A nanobody against an antibiotic biosynthesis monooxygenase family protein

A lone tryptophan marked the site, a patch of strands, helices and loops on an antibiotic biosynthesis monooxygenase family protein from an unclassified Methanoculleus. Every structure and binding verdict here came from computation, not experiment.

Target sequence: MAVARMSTWKFRPGQRDAALEVISKKGDDAERMQGFRGYLFLMSPEDQDAAILITLWEDEESLQASRESIFKEAVQDIERYTASPPDVKALHVHSADIPPIAPELARPA

Starting nanobody: QVQLQESGGGLVQPGGSLRLSCAASGRTLSLYNMSWFRQAPGKEREFVAVAYGLIPFTFYADSVQGRFTVSRDDAKNTVYLQMNSLKPEDTAVYYCAIQDIWSLPTTYDYWGQGTQVTVSS

Predicted starting complex, target first:
């Protein structure tokens, strides 16, 4: 059963972009993990300090193994940007269909 | 189904140290988030620290940051709270709690009975 890890973060004032940049720099390592299926990093348009991070995994075993990855350093670095304890949950994935986002430069004139 | 037992509380002088333990029985908790809360007489229960299971992350209330360290030993189903540089303001009953990570909304489903920490000269 495919699973998602969903975490809801509240950052200190003005720190969201810096925190998401740290996470994004380490995201390449997550792509090499066994069972990784993709991610969404979502920013609240109304709360400038809030974000939701979603990662998708092939199964619960792959999700559990991910917590021992080199991704650990990026997560630990986020603490200094964080205002309150994040809400972290696991969810079963019923279905997902997310086509690649086409770059604007590929758009026909 | 899950029982939580705190231990390690006691009487200590200001500046002293204590290590609290919370042992879980009934099931393996390697993915669950394990938290410490405390409640002083006449006050609301407050968050102290959390050790997450789904991510390698710990987080602390500002009042204890730099003095307390939370850790977990998943092989023993045990979470620890190392408390250093204790102050009289840290006097409280300390509770451990776990969150069910599969439920929406997020809840603390299981609580320990608490262990008393008293910091006084």
């Amino acid at each position: 059963m495919a699973v998602a890890r969903m975490s809801t973060w509240k950052f200190r004032p003005g720190q969201r972009d810096a925190a998401l940049e740290v996470i994004s720099k380490k995201g390449d390592d997550a792509e090499r993990m066994q069972g990784f299926r993709g991610y969404l990093f979502l920013m609240s348009p109304e709360d400038q300090d809030a974000a939701i991070l979603i990662t998708l995994w092939e199964d619960e075993e792959s999700l559990q193994a991910s917590r021992e990855s080199i991704f650990k350093e990026a997560v630990q670095d986020i603490e200094r940007y964080t205002a309150s304890p994040p809400d972290v949950k696991a969810l079963h994935v019923h279905s997902a269909d997310i086509p690649p986002i086409a770059p604007e430069l590929a758009r026909p004139a | 189904q899950v029982q939580l037992q705190e231990s390690g509380g006691g009487l200590v002088q200001p500046g002293g140290s204590l290590r609290l333990s919370c042992a879980a029985s009934g099931r393996t908790l390697s993915l669950y988030n394990m938290s410490w809360f405390r409640q002083a007489p006449g006050k609301e229960r407050e968050f102290v620290a959390v050790a997450y299971g789904l991510i390698p992350f710990t987080f602390y209330a500002d009042s204890v940051q730099g003095r307390f360290t939370v850790s977990r030993d998943d092989a023993k189903n045990t979470v620890y709270l190392q408390m250093n540089s204790l102050k009289p303001e840290d006097t409280a009953v300390y509770y451990c709690a776990i969150q069910d990570i599969w439920s929406l909304p997020t809840t603390y489903d299981y609580w320990g009975q608490g262990t008393q920490v008293t910091v006084s000269s």

Numbering is sequential along each chain, not by an antibody scheme. The tryptophan, target Trp9, met Ile55 and Phe57 of the nanobody's CDR2 loop, while CDR3 lay along the target strand from Asp87 to His92.

Round 1 introduced F59W+I101E and left predicted binding about the same. In CDR2, Trp59 kept the old phenylalanine's contacts with target Thr82, Ser84 and Pro85 but traded Glu79 for Ala83. In CDR3, Glu101 lost isoleucine's packing against target Ala90 yet kept their backbone hydrogen bond, which needs no particular side chain. The starting design remained the parent sequence.

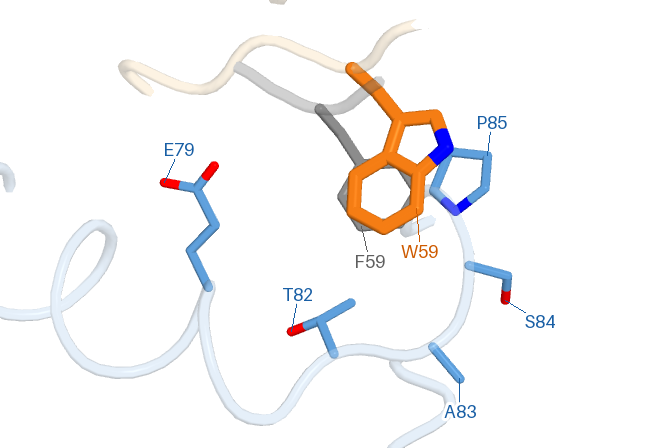
F59W, with the old side chain gray, the new one orange, and target Glu79, Thr82, Ala83, Ser84 and Pro85 blue. In every panel, a dashed line is a polar contact in that particular model; a bond that most other predictions lack is treated as absent in the text.

Round 2, F59L+T106S, was predicted to bind far worse. Binder Phe59 had covered the target loop around Pro85, and Thr106 in CDR3 had hydrogen-bonded to target Asp87 and Lys89. Smaller side chains may have loosened both patches, but the variant could not be placed reliably, and neither change could be singled out.

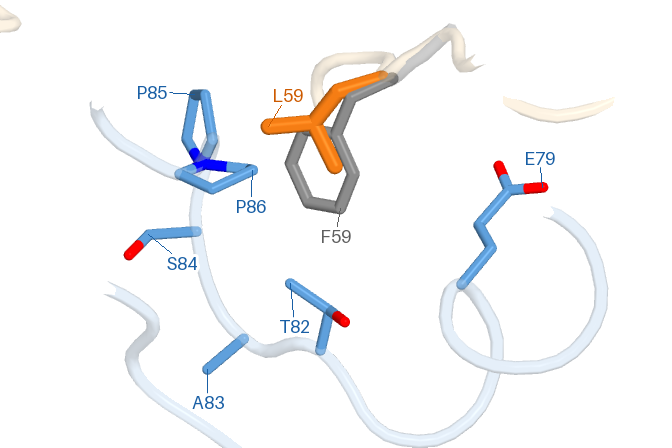
F59L, laid onto the earlier design's pose, near target Glu79, Thr82, Pro85 and Pro86.

In round 3, Y52T+L104P was predicted to weaken binding greatly. Tyr52 in CDR2 had rested against target Pro86 and Val88 and hydrogen-bonded to the Pro86 backbone; Leu104 in CDR3 had touched target Lys89 and Leu91. No dependable pose emerged, though threonine's short reach or proline's rigid backbone could have contributed.

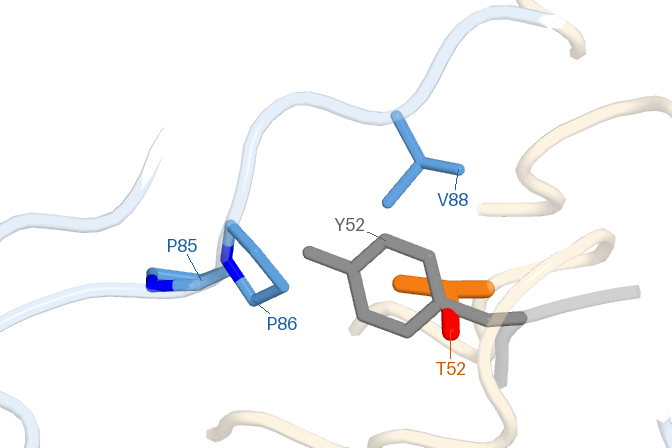
Y52T beside target Pro85, Pro86 and Val88.

Round 4 made N33D in CDR1, which was predicted to bind better and became the parent sequence. Asn33 had hydrogen-bonded to the backbone of target Val88, whereas aspartate only grazed that residue, and binder Leu31 lost its packing against target Gln64. These losses did not explain the gain.

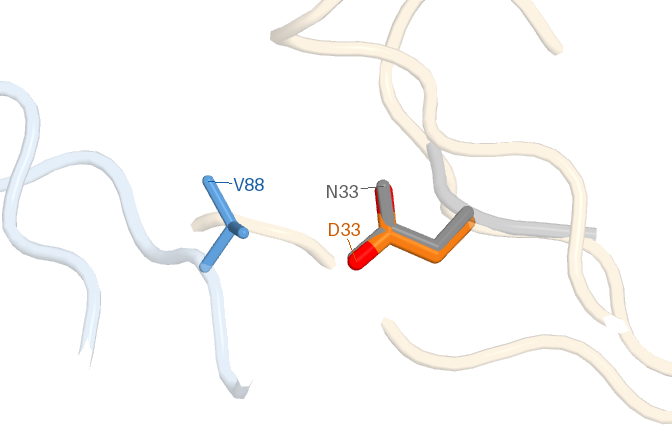
N33D beside target Val88.

With L31H+F57H, round 5 was predicted to bind far worse. Binder position 31 stayed peripheral, but where Phe57 had reached target Trp9, Val75, Ile78, Glu79 and Pro86, histidine retained only Val75. A smaller, polar ring probably suited this largely hydrophobic hollow poorly, although the change was not tested alone.

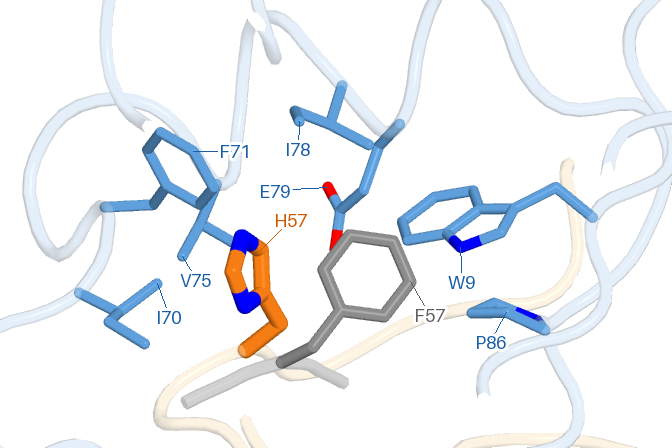
F57H among target Trp9, Val75, Ile78, Glu79 and Pro86.

D33E, in round 6, was predicted to weaken binding. Glutamate lost aspartate's faint touch on target Val88, while binder Leu31 regained its packing against target Gln64. Since the charge was unchanged, the extra length presumably fitted less well.

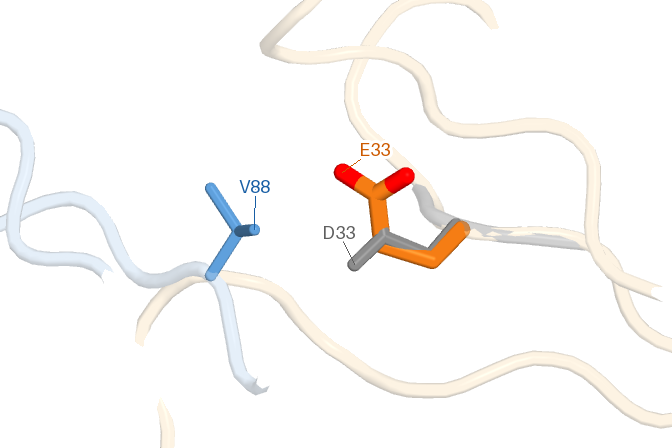
D33E beside target Val88.

Round 7 tried T58R in CDR2, and the variant was predicted to bind worse. Both threonine and arginine merely brushed target Glu79. The new positive charge formed no salt bridge, and the contacts left the decline unexplained.

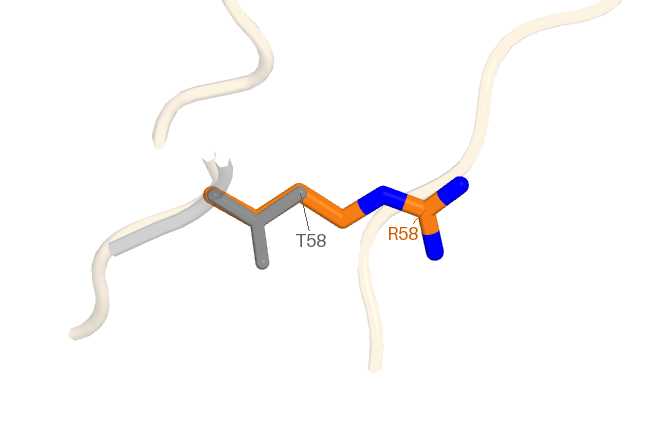
T58R, with no target residue near enough to draw.

Round 8, Y52E, was predicted to weaken binding severely and gave no reliable pose. A flexible, charged side chain was probably a poor substitute for the ring that had covered nonpolar target Pro86 and Val88. Nor could a carboxylate donate tyrosine's hydrogen bond to the target backbone.

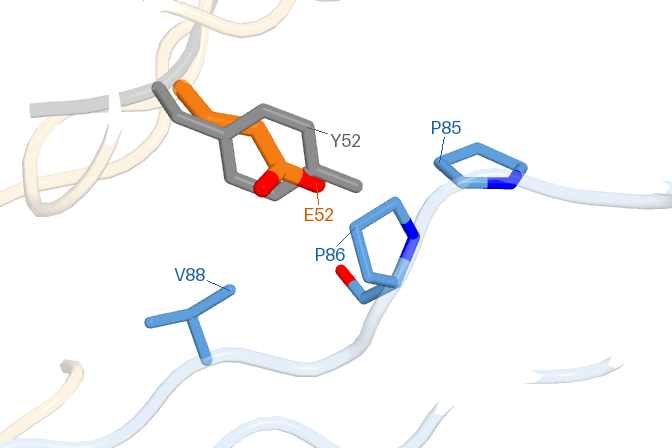
Y52E beside target Pro85, Pro86 and Val88.

Y52F followed in round 9 and was also predicted to bind far worse, again without a dependable pose. Only the hydroxyl had been removed, suggesting that its hydrogen bond to target Pro86 mattered in this parent sequence.

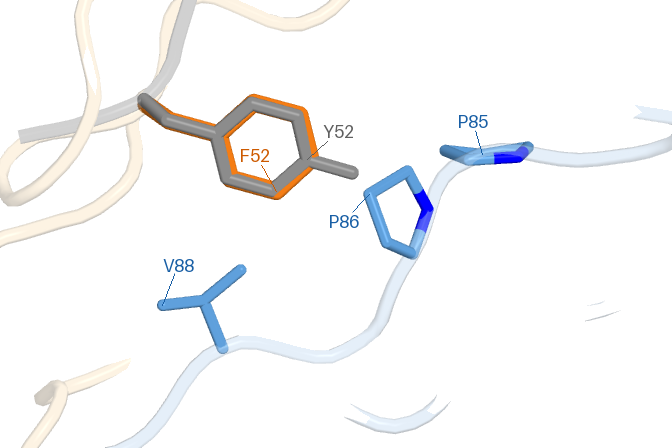
Y52F beside target Pro85, Pro86 and Val88.

In round 10, L31D+G53A was predicted to strengthen binding, and the pair entered the parent sequence. In CDR1, Leu31 had skimmed target Glu60 and Gln64, while aspartate made no lasting contact. In CDR2, Ala53 preserved glycine's backbone hydrogen bond to target Arg67. Binder Leu54 gained packing against target Arg5, and binder Phe59 lost target Ala83. Alanine may have stiffened the loop, but the credit could not be divided.

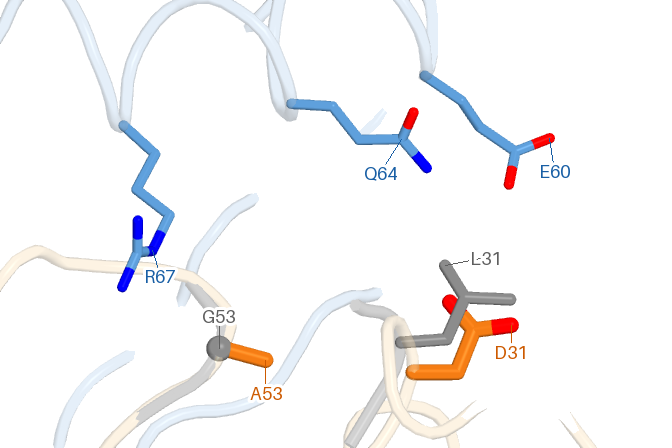
L31D+G53A with target Glu60, Gln64 and Arg67.

Round 11 brought Y52W+T106L, which was predicted to bind far worse and could not be positioned with confidence. Tryptophan may have been too bulky for tyrosine's place against target Pro86 and Val88, and leucine lacked the hydroxyl with which binder Thr106 had bonded to target Asp87. Either could have been responsible.

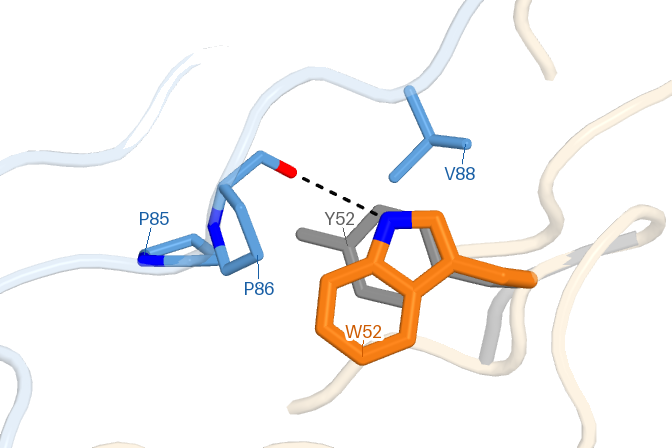
Y52W beside target Pro85, Pro86 and Val88.

For F59M+S103D, in round 12, much weaker binding was predicted. Binder Met59 kept target Glu79 and Pro85 and reached Pro86, but let go of Thr82 and Ser84. Asp103 in CDR3 retained serine's backbone hydrogen bond to target Lys89. Binder Leu54 and Ile55 lost their packing against target Arg5, and binder Phe57 exchanged target Pro86 for Ile78, suggesting that the pair had shifted CDR2.

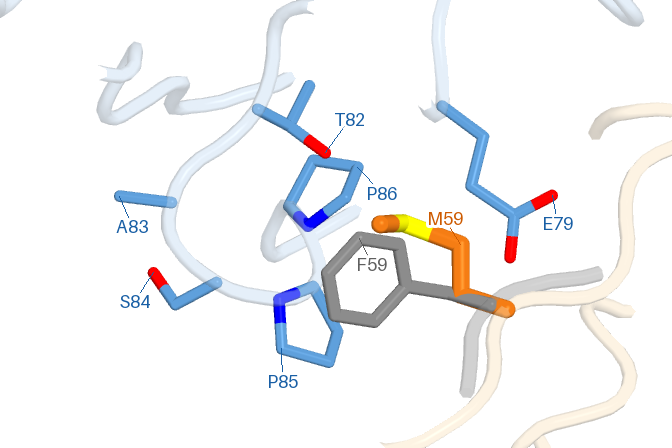
F59M near target Glu79, Thr82, Ser84, Pro85 and Pro86.

Round 13 repeated Y52F on the newer parent sequence, and it was again predicted to bind far worse. This time the ring was modelled against target Pro85, Pro86 and Val88, with its backbone bonded to target Arg67, but the hydrogen bond to Pro86 was gone. The ring alone apparently could not compensate.

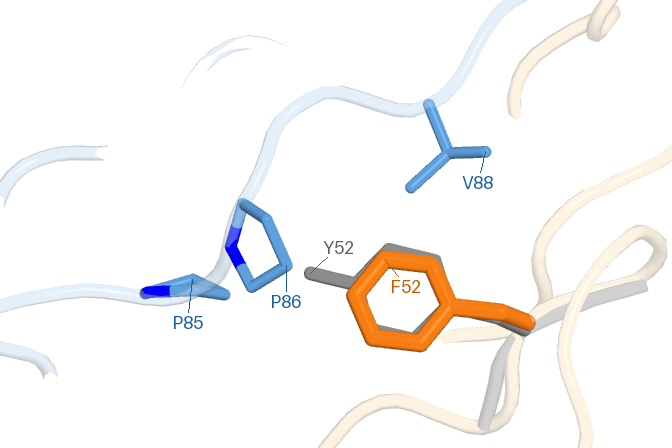
Y52F with target Pro85, Pro86 and Val88.

T58H, the change in round 14, was predicted to weaken binding. Histidine, like threonine, scarcely met target Glu79, so the contacts offered no explanation. Together with the arginine result, this hinted that a small, branched side chain suited the position.

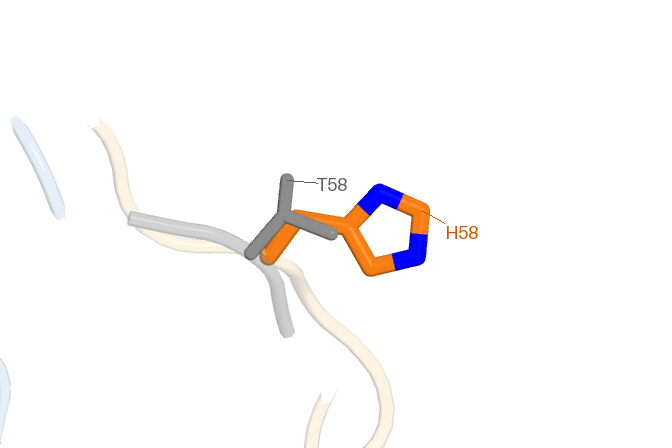
T58H, with no target residue near enough to draw.

Round 15 placed I101V+P105S in CDR3; the variant was predicted to bind better and became the parent sequence. Val101 kept the backbone pairing with target Ala90. Binder Pro105 had made no stable contact, whereas serine's backbone hydrogen-bonded to target Lys89. Some contacts lapsed: binder Leu54 with target Leu63, binder Leu104 with target Lys89, and the hydrogen bond from binder Thr106 to target Asp87. Removing proline may have let the loop settle along the strand, though neither change was isolated.

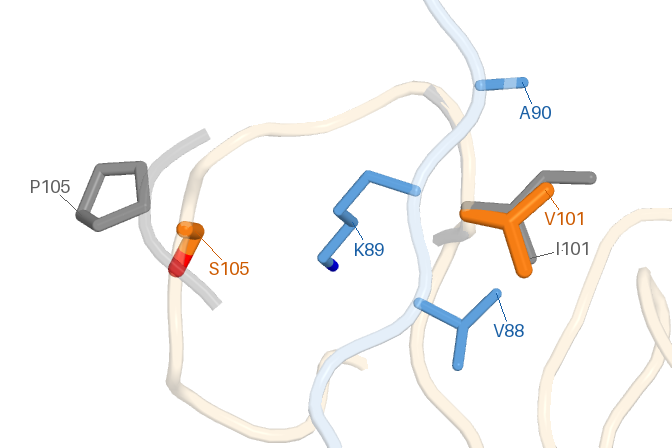
I101V+P105S along target Val88, Lys89 and Ala90.

Round 16, V50L+Y52N, was predicted to bind about as well as the parent sequence, which was retained. Asn52 only grazed target Pro86 and Val88 and lost the hydrogen bonds to Pro86 and Arg67. Nearby in CDR2, Leu50 pressed against target Pro85 and Pro86, where valine had hardly reached Pro85. Binder Asp33 also came near the like charge of target Asp87. Leucine's packing may have offset the missing tyrosine, but neither change was tried alone.

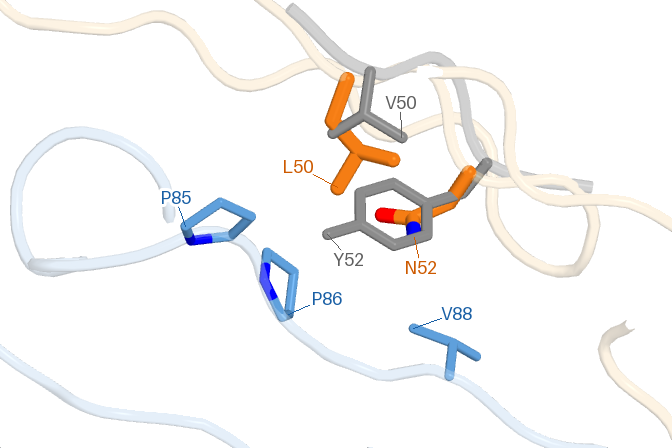
V50L+Y52N beside target Pro85, Pro86 and Val88.

The best design overall came from round 15. It carried L31D+N33D+G53A+I101V+P105S, had a confidently modelled interface, and was predicted to bind far better than the start.

Final nanobody: QVQLQESGGGLVQPGGSLRLSCAASGRTLSDYDMSWFRQAPGKEREFVAVAYALIPFTFYADSVQGRFTVSRDDAKNTVYLQMNSLKPEDTAVYYCAIQDVWSLSTTYDYWGQGTQVTVSS

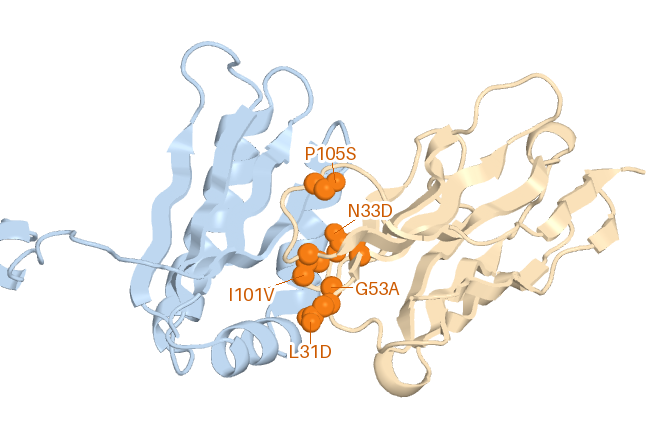
The final complex, with the target pale blue, the binder pale orange, and side chains that differ from the start as orange spheres.

The predictions favored a hydrophobic CDR2, with Leu54 and Ile55 against target Arg5 and Val88, Phe57 beside target Trp9, and an aromatic ring at 59 over target Pro85. Binder Tyr52 supplied both packing and a hydrogen bond to target Pro86, and its replacement was tolerated only as asparagine alongside Leu50. In CDR3, they favored backbone hydrogen bonds to target Lys89 and Ala90, with Val101 and Ser105 together, and the broad ring of Trp102 spanning target Val3, Glu60 and Ala90 to His92. At the binder's margins, they preferred Asp33, the Asp31 and Ala53 pair, and Thr58, which hydrogen-bonded to target Gln76 in the final model.

The predictions disfavored phenylalanine or glutamate at binder position 52, a longer acid at 33, and arginine or histidine at 58. Less certainly, since these changes came only in pairs, they also disfavored threonine or tryptophan at 52, a polar ring at 57, and loss of the ring at 59.